The target is a GFA family protein from an unclassified Mesorhizobium.

Target sequence: MLHKGSCHCGKVAFEFVAEVTDALRCNCSICARKGALLCAIPHESLTLHAWGDDLGTYSFGNRAIAHRFCRTCGIHPFAEDVREDGERNAYINLNCVSDLDRSTLSILDFDGRSA

Starting nanobody sequence: EVQLVESGGGLVQAGDSLRLSCTASGRLFSSFNIAWFRQAPGKEREFVSVIRMTSGSTDYADSVRGRFSISADSAKNTVYLQMNSLKPEDTAVYYCAVDFPWFGYSARDPKGYNHWGQGTQVTVSS

Folding the sequences together gives this model.
């Protein structure tokens, strides 16, 4: 099923094809601060509609994940694997998906602080 | 919280087949990597196989490639390891593990897995 989403101001918009029935609510330091509900998709399933300099990047730790945010409104709509030498994922903040009824999702509270 | 229960272990003869099951007590989420590891007495836990639920892709340790097959049944919250042509060196406790691949570890690295089952014994006699 095709899903569409964006940051708050609309400058970072995206589409992806997936069946979205479940989500992870991770308690690790960055997820707790974002308040994100996450799912992972194959990176090739993500289509990004963002203009030039509107998309910012934050990385930390082992820098394997690029956390993408809108430079105008600050919303983090997705993150992605940095390496391209294998199976590459995108990680969607489902709170940014406009055509998804989040009340239908099975939510797993995932303990990422022990990782 | 995800709880994992392995089953299907036992005592078999070399050349036999065995199918292990790993059943999650909660939902087996579409974003997980789900793996089998094994540990023989006095040895370190070693990677056996993984299925990536995002894509359905699989990977295997060289020692089991061509003999073992991993699959998932999401409706039953279960992952299977089909083990064919078993050898005495396959004798070990087999563990299933799940992780969300957010933390940047290799799918083969046990450090990347936060949730583990209690294990099931497989013994292959010659």

All structures and changes in binding described here come from computational predictions, not measurements.

## Variant 1: CDR1 and both ends of CDR3

Ser31Gln, Asp99Trp and His115Met together give a poorer predicted binder than the starting design, which remains the parent sequence. In the parent, binder Ser31 sits against target Ala40 and hydrogen bonds to its backbone. In CDR3, His115 rests on target Phe110, which Asp99 only grazes.

The variant cannot be placed reliably on the target, so its new contacts are unknown. Glutamine may be too long to reproduce serine's hydrogen bond, but any of the three mutations could be responsible.

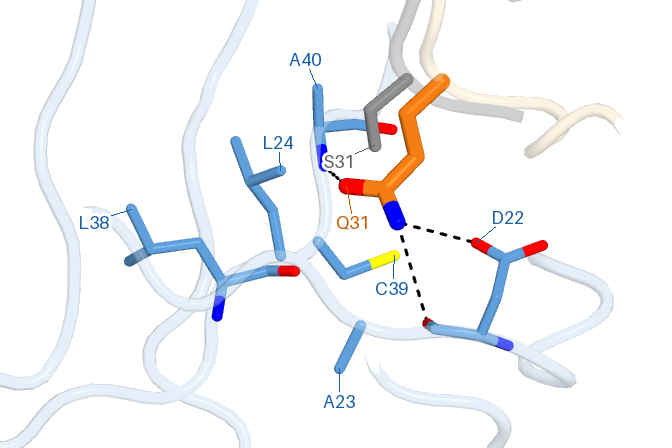
Ser31Gln near target Leu24 and Ala40, with the old side chain in gray, the new one in orange and target residues in blue. The close-ups each come from a single predicted structure, whose polar contacts are dashed; the text counts only contacts that most of the models share.

## Variant 2: two phenylalanines

With Phe29Ser and Phe100Tyr, the nanobody is a far poorer predicted binder, and neither mutation is kept. Phe29 in CDR1 lies across target Asp22, Ala23 and the stretch from Ser106 to Leu108. Phe100 in CDR3 occupies a hydrophobic patch formed by target Leu24, Leu38, Tyr91 and Phe110.

Serine gives up the first ring, while tyrosine adds a hydroxyl to the second that could be costly to bury. With no dependable model of the complex, these remain possibilities.

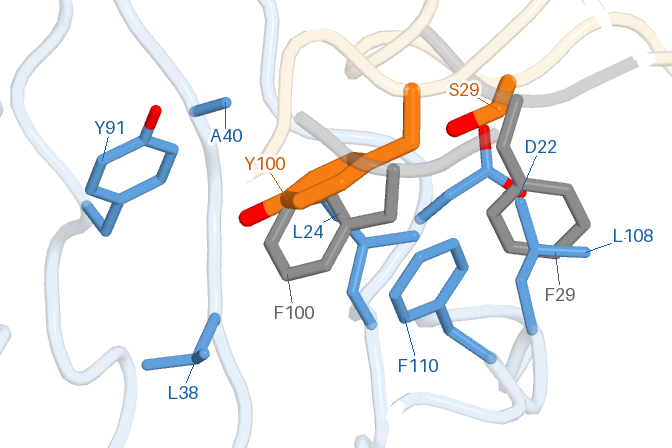
Phe29Ser and Phe100Tyr with target Asp22, Leu24, Leu38, Tyr91, Leu108 and Phe110.

## Variant 3: the same pair plus CDR2

Combining Phe29Ser and Phe100Tyr with Thr54Gly also yields a far poorer predicted binder than the parent sequence, which stays in place. Thr54 in CDR2 leans on target Ala40, and glycine has no side chain to do that job. The binding geometry is again uncertain, and since the other two mutations already fare badly together, we learn little about position 54.

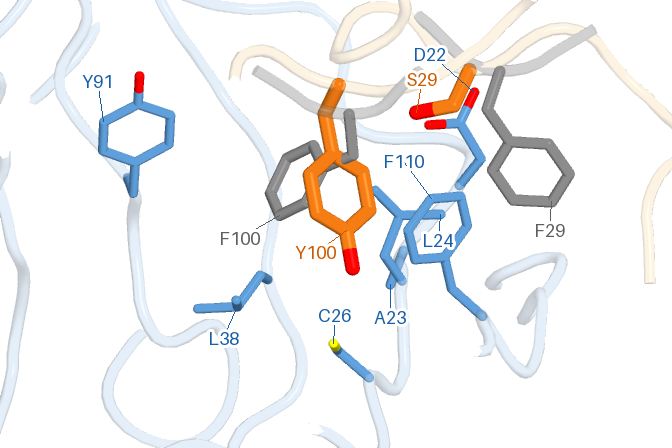
Phe100Tyr and Phe29Ser overlaid on the parent's pose, near target Asp22, Leu24, Leu38, Tyr91 and Phe110.

## Variant 4: the middle of CDR3

Phe103Ile with Gly104Asp makes a poorer predicted binder, so the pair is dropped. Binder Phe103 contacts target Cys28, Phe110, Gly112 and Ala115, and its backbone hydrogen bonds to target Asn62. Its neighbor Gly104 just brushes target Asn62 and Ala64.

No trustworthy pose emerges. A beta-branched residue followed by the loss of a flexible glycine might restrict how this loop can turn.

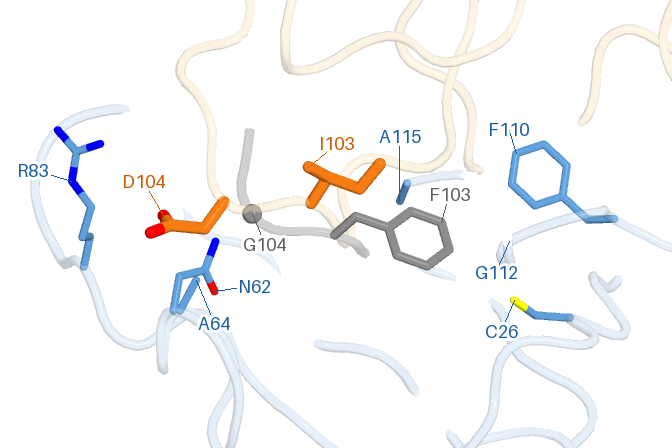
Phe103Ile and Gly104Asp beside target Asn62, Ala64, Phe110, Gly112 and Ala115.

## Variant 5: positions 103 and 114

Phe103Met and Asn114Val produce a better predicted binder, which becomes the parent sequence. Of the old ring's partners, Met103 retains only target Gly112 in this model. Binder Asn114 only skimmed target Phe110, Asp111 and Gly112, whereas valine settles against target Phe110 and Ala115. In CDR1, Phe29 and Ser31 both gain contact with target Leu24, although Ser31 stops packing against target Ala40.

Valine plausibly suits this nonpolar surface better than an amide does, and flexible methionine may adapt alongside it. Neither is tested alone, so the credit belongs to the pair.

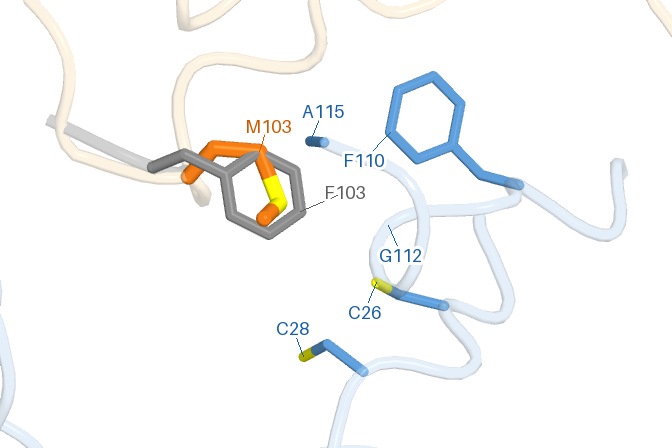
Phe103Met with target Cys28, Phe110, Gly112 and Ala115.

## Variant 6: CDR1 aromatics and a CDR2 serine

The variant carrying Phe29Ser, Phe32Trp and Ser55Arg is a better predicted binder, and all three mutations carry forward. Binder Ser55 hardly reached target Pro42 and Glu87. Arginine lies against both, forms salt bridges with target Glu44 and Glu87, and hydrogen bonds to target Asn89 and the backbone of Arg88. A long, positive side chain is a natural match for this acidic patch.

In CDR1, Ser29 trades broad packing for a hydrogen bond to target Asp22, and Trp32 keeps target Leu24 but loses Leu108. Binder Val2 also leaves target Leu108, while binder Arg27 loses its salt bridge to target Asp22 and its contact with Ser106. Arg55 looks like the main gain, though that is an inference. Phe29Ser is tolerated here, which casts suspicion on Phe100Tyr in variants 2 and 3.

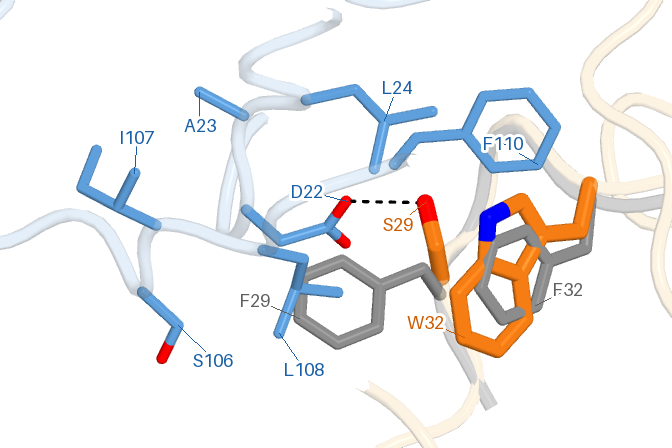
Phe29Ser and Phe32Trp near target Asp22, Leu24, Ser106 and Leu108.

## Variant 7: positions 55, 101 and 102

A far poorer predicted binder results from Arg55Tyr, Pro101Ile and Trp102Thr, leaving the parent sequence unchanged. In the parent, binder Pro101 touches target Tyr91 and hydrogen bonds to it through the backbone. Binder Trp102 nestles among target Cys31, Leu38, His67, Ala79 and Tyr91.

Tyrosine cannot replace the salt bridges of Arg55, and removing proline may loosen CDR3. The variant has no reliable pose, and the effects cannot be separated.

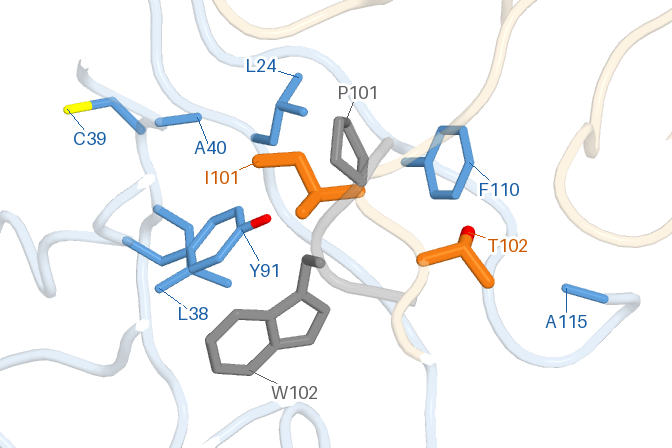
Trp102Thr and Pro101Ile superimposed on the parent's pose, with target Leu24, Leu38, Tyr91 and Phe110.

## Variant 8: positions 29, 103 and 104

Ser29Asn, Met103Ile and Gly104Tyr make the nanobody a much poorer predicted binder and are discarded. In the parent sequence, Ser29 hydrogen bonds to target Asp22, Met103 now touches target Phe110, Gly112 and Ala115, and the Gly104 backbone bonds to target Asn62.

The new contacts are unresolved. As in variant 4, isoleucine at 103 accompanies the loss of Gly104, suggesting that at least one of those changes is awkward for the loop.

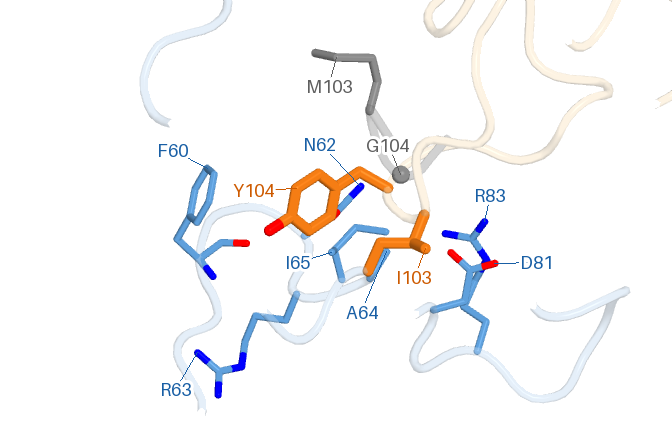
Met103Ile and Gly104Tyr overlaid on the parent's pose, near target Phe60, Asn62, Ala64 and Ile65.

## Variant 9: two arginines

Arg27Gly plus Arg55Gly is a far poorer predicted binder, so both arginines stay. Arg27 in CDR1 hydrogen bonds to target Thr21 and rests on Leu108, while binder Arg55 holds the network around target Glu44 and Glu87.

Glycine can supply none of these side-chain interactions, and no convincing complex is found. The result fits an important role for Arg55 without isolating it.

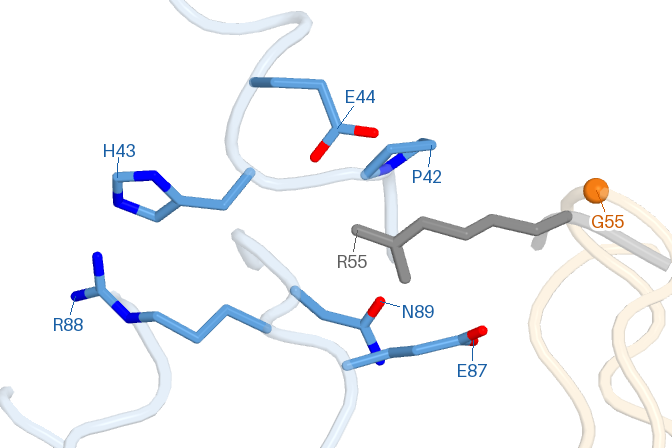
Arg55Gly placed on the parent's pose, with target Pro42, Glu44, Glu87, Arg88 and Asn89.

## Variant 10: positions 55, 105 and 115

Introducing Arg55Ala, Tyr105Asp and His115Ile gives a much poorer predicted binder, and the parent sequence stands. Alanine is too short and uncharged to engage the target's glutamates. In CDR3, Tyr105 makes only glancing contact with target Asn62 and Ala115, and His115 lies against target Phe110.

The variant's placement is uncertain. Every replacement of Arg55 comes with a large predicted loss, although always alongside other mutations.

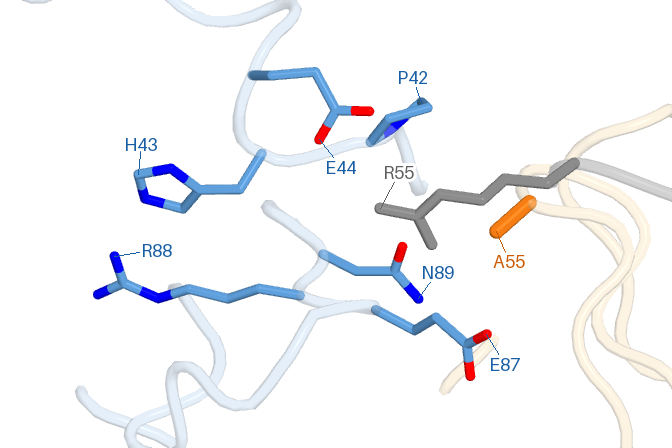
Arg55Ala facing target Pro42, Glu44, Glu87 and Asn89.

## Variant 11: alanine at 102

Trp102Ala alone makes a better predicted binder and gives the new parent sequence. The tryptophan reached target Cys31, Leu38, His67, Ala79 and Tyr91, whereas alanine touches only Tyr91. Over in CDR1, Ser30 gains a hydrogen bond to target Asp22.

The local contacts do not explain the improvement. Perhaps accommodating the bulky ring strains the loop, and alanine lets the rest of the interface settle. A residue with extensive contacts is not necessarily the best choice for its position.

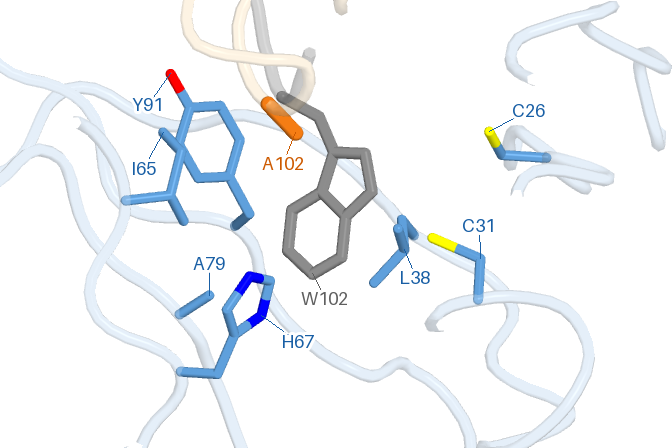
Trp102Ala among target Cys31, Leu38, His67, Ala79 and Tyr91.

## Variant 12: valine at 102

Ala102Val turns the design into a far poorer predicted binder, so alanine is retained. The nanobody shifts on the target, and Val102 meets target Leu24 and Phe110 instead of Tyr91. Binder Thr54 picks up target Pro42, and binder Phe100 picks up target Asp22 and Leu108. Meanwhile, CDR1 loses the hydrogen bonds from Ser30 to target Asp22 and the contact from Arg27 to target Leu108.

Size alone is an unlikely cause, because the larger tryptophan fits the earlier arrangement. Branching next to the backbone may be the problem, which would also agree with threonine at this position in variant 7.

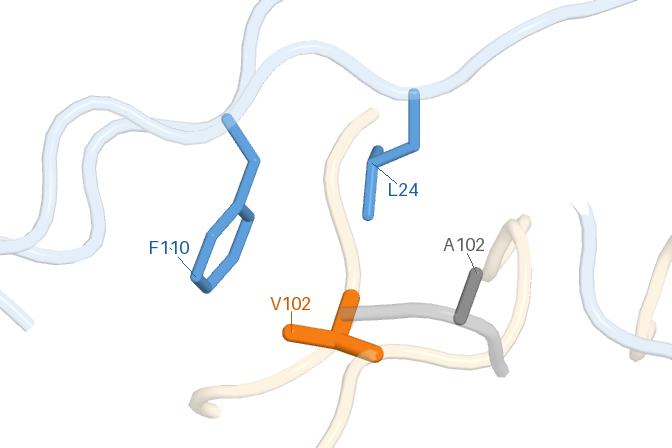
Ala102Val with the parent laid onto the new pose, beside target Leu24 and Phe110.

## Variant 13: two CDR1 positions

With Arg27Lys and Ser29His, the result is a poorer predicted binder that is not carried forward. Lys27 keeps the hydrogen bond to target Thr21 and forms a salt bridge with Asp22, but lacks arginine's contact with Leu108. His29 packs against target Asp22, Leu24 and Leu108 in place of serine's hydrogen bond.

Binder Val2 and Trp32 gain target Leu108, while binder Ser31 loses target Leu24 and binder Val114 loses target Ser114. The missing Ser29 hydrogen bond may matter, but these mixed changes offer no clear explanation.

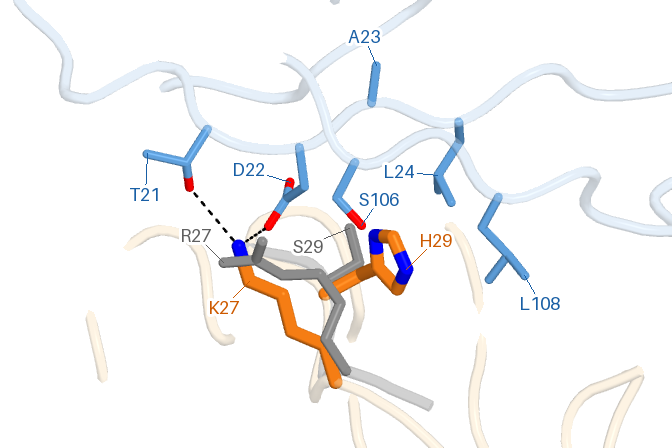
Arg27Lys and Ser29His near target Thr21, Asp22, Leu24 and Leu108.

## Variant 14: two positive charges

Arg52Asn and Lys111Leu yield a far poorer predicted binder, and both are dropped. Arg52 in CDR2 lies against target Glu87, while Lys111 in CDR3 scarcely reaches target Ala115. Shorter, neutral asparagine may complement the acidic patch less well, but there is no reliable structure to check, and Lys111Leu could contribute.

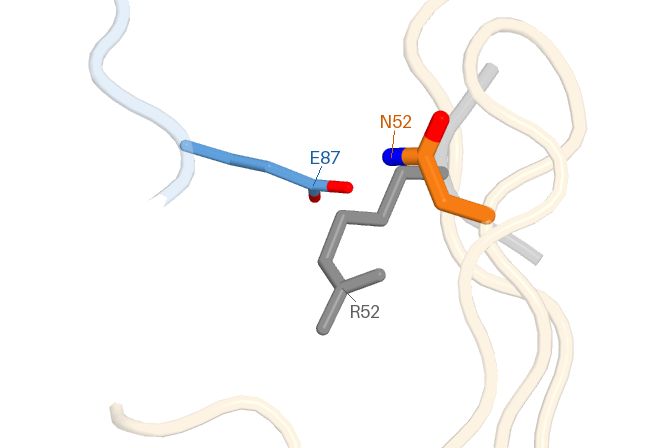
Arg52Asn next to target Glu87.

## Variant 15: one mutation in each CDR

Ser29Arg, Ser57Tyr and Tyr105Phe add up to a much poorer predicted binder, so the parent sequence is kept. Binder Ser29 and Ser57 hydrogen bond to target Asp22 and Glu87, respectively, and binder Tyr105 only grazes target Ala115.

Bulky replacements may not fit where serine makes a short polar contact, even when the charge looks favorable. That reading is tentative, as the model cannot settle on a binding mode.

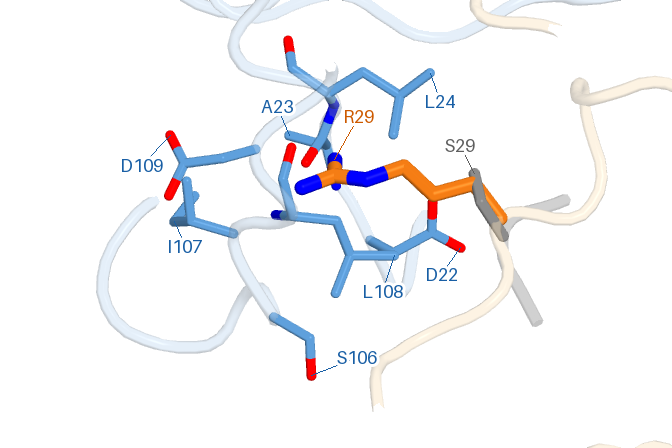
Ser29Arg overlaid on the parent's pose, with target Asp22, Leu24, Ser106 and Leu108.

## The best design and what the target favors

The best design is variant 11, a far better predicted binder than the starting nanobody, with a confidently modelled interface. It carries Phe29Ser, Phe32Trp, Ser55Arg, Trp102Ala, Phe103Met and Asn114Val.

Final sequence: EVQLVESGGGLVQAGDSLRLSCTASGRLSSSWNIAWFRQAPGKEREFVSVIRMTRGSTDYADSVRGRFSISADSAKNTVYLQMNSLKPEDTAVYYCAVDFPAMGYSARDPKGYVHWGQGTQVTVSS

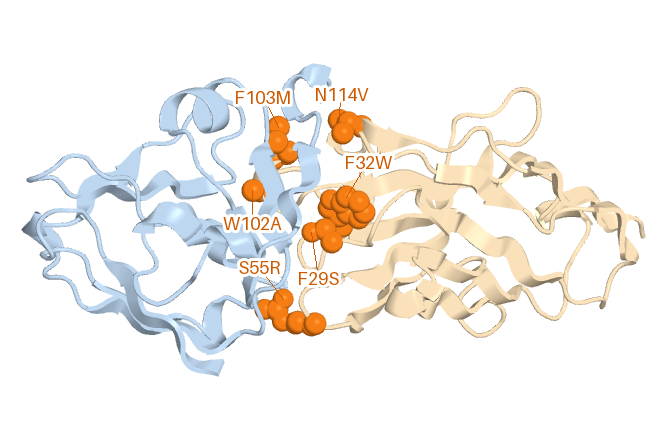
The final complex, with the target in pale blue, the binder in pale orange and side chains that differ from the start as orange spheres.

The predictions favor polar partners for the target's acidic residues. In CDR2, that means arginine at 55 bridging target Glu44 and Glu87, supported by binder Arg52 and Ser57. In CDR1, it means serines at 29 and 30 for target Asp22, with binder Arg27 reaching target Thr21 and binder Ser31 bonding to the backbone of target Ala40.

For the hydrophobic surface, they favor binder Trp32 on target Leu24 and binder Phe100 among target Leu24, Leu38, Tyr91 and Phe110. Binder Met103, Val114 and His115 gather around that same Phe110. Within CDR3, Pro101 and a small Ala102 sit against target Tyr91, and Gly104 offers its backbone to target Asn62.

The clearest thing to avoid is valine at binder position 102. On evidence from combined mutations only, the predictions also disfavor removing the CDR2 arginines, enlarging the hydrogen-bonding serines, putting tyrosine at 100, or pairing isoleucine at 103 with a replacement for Gly104.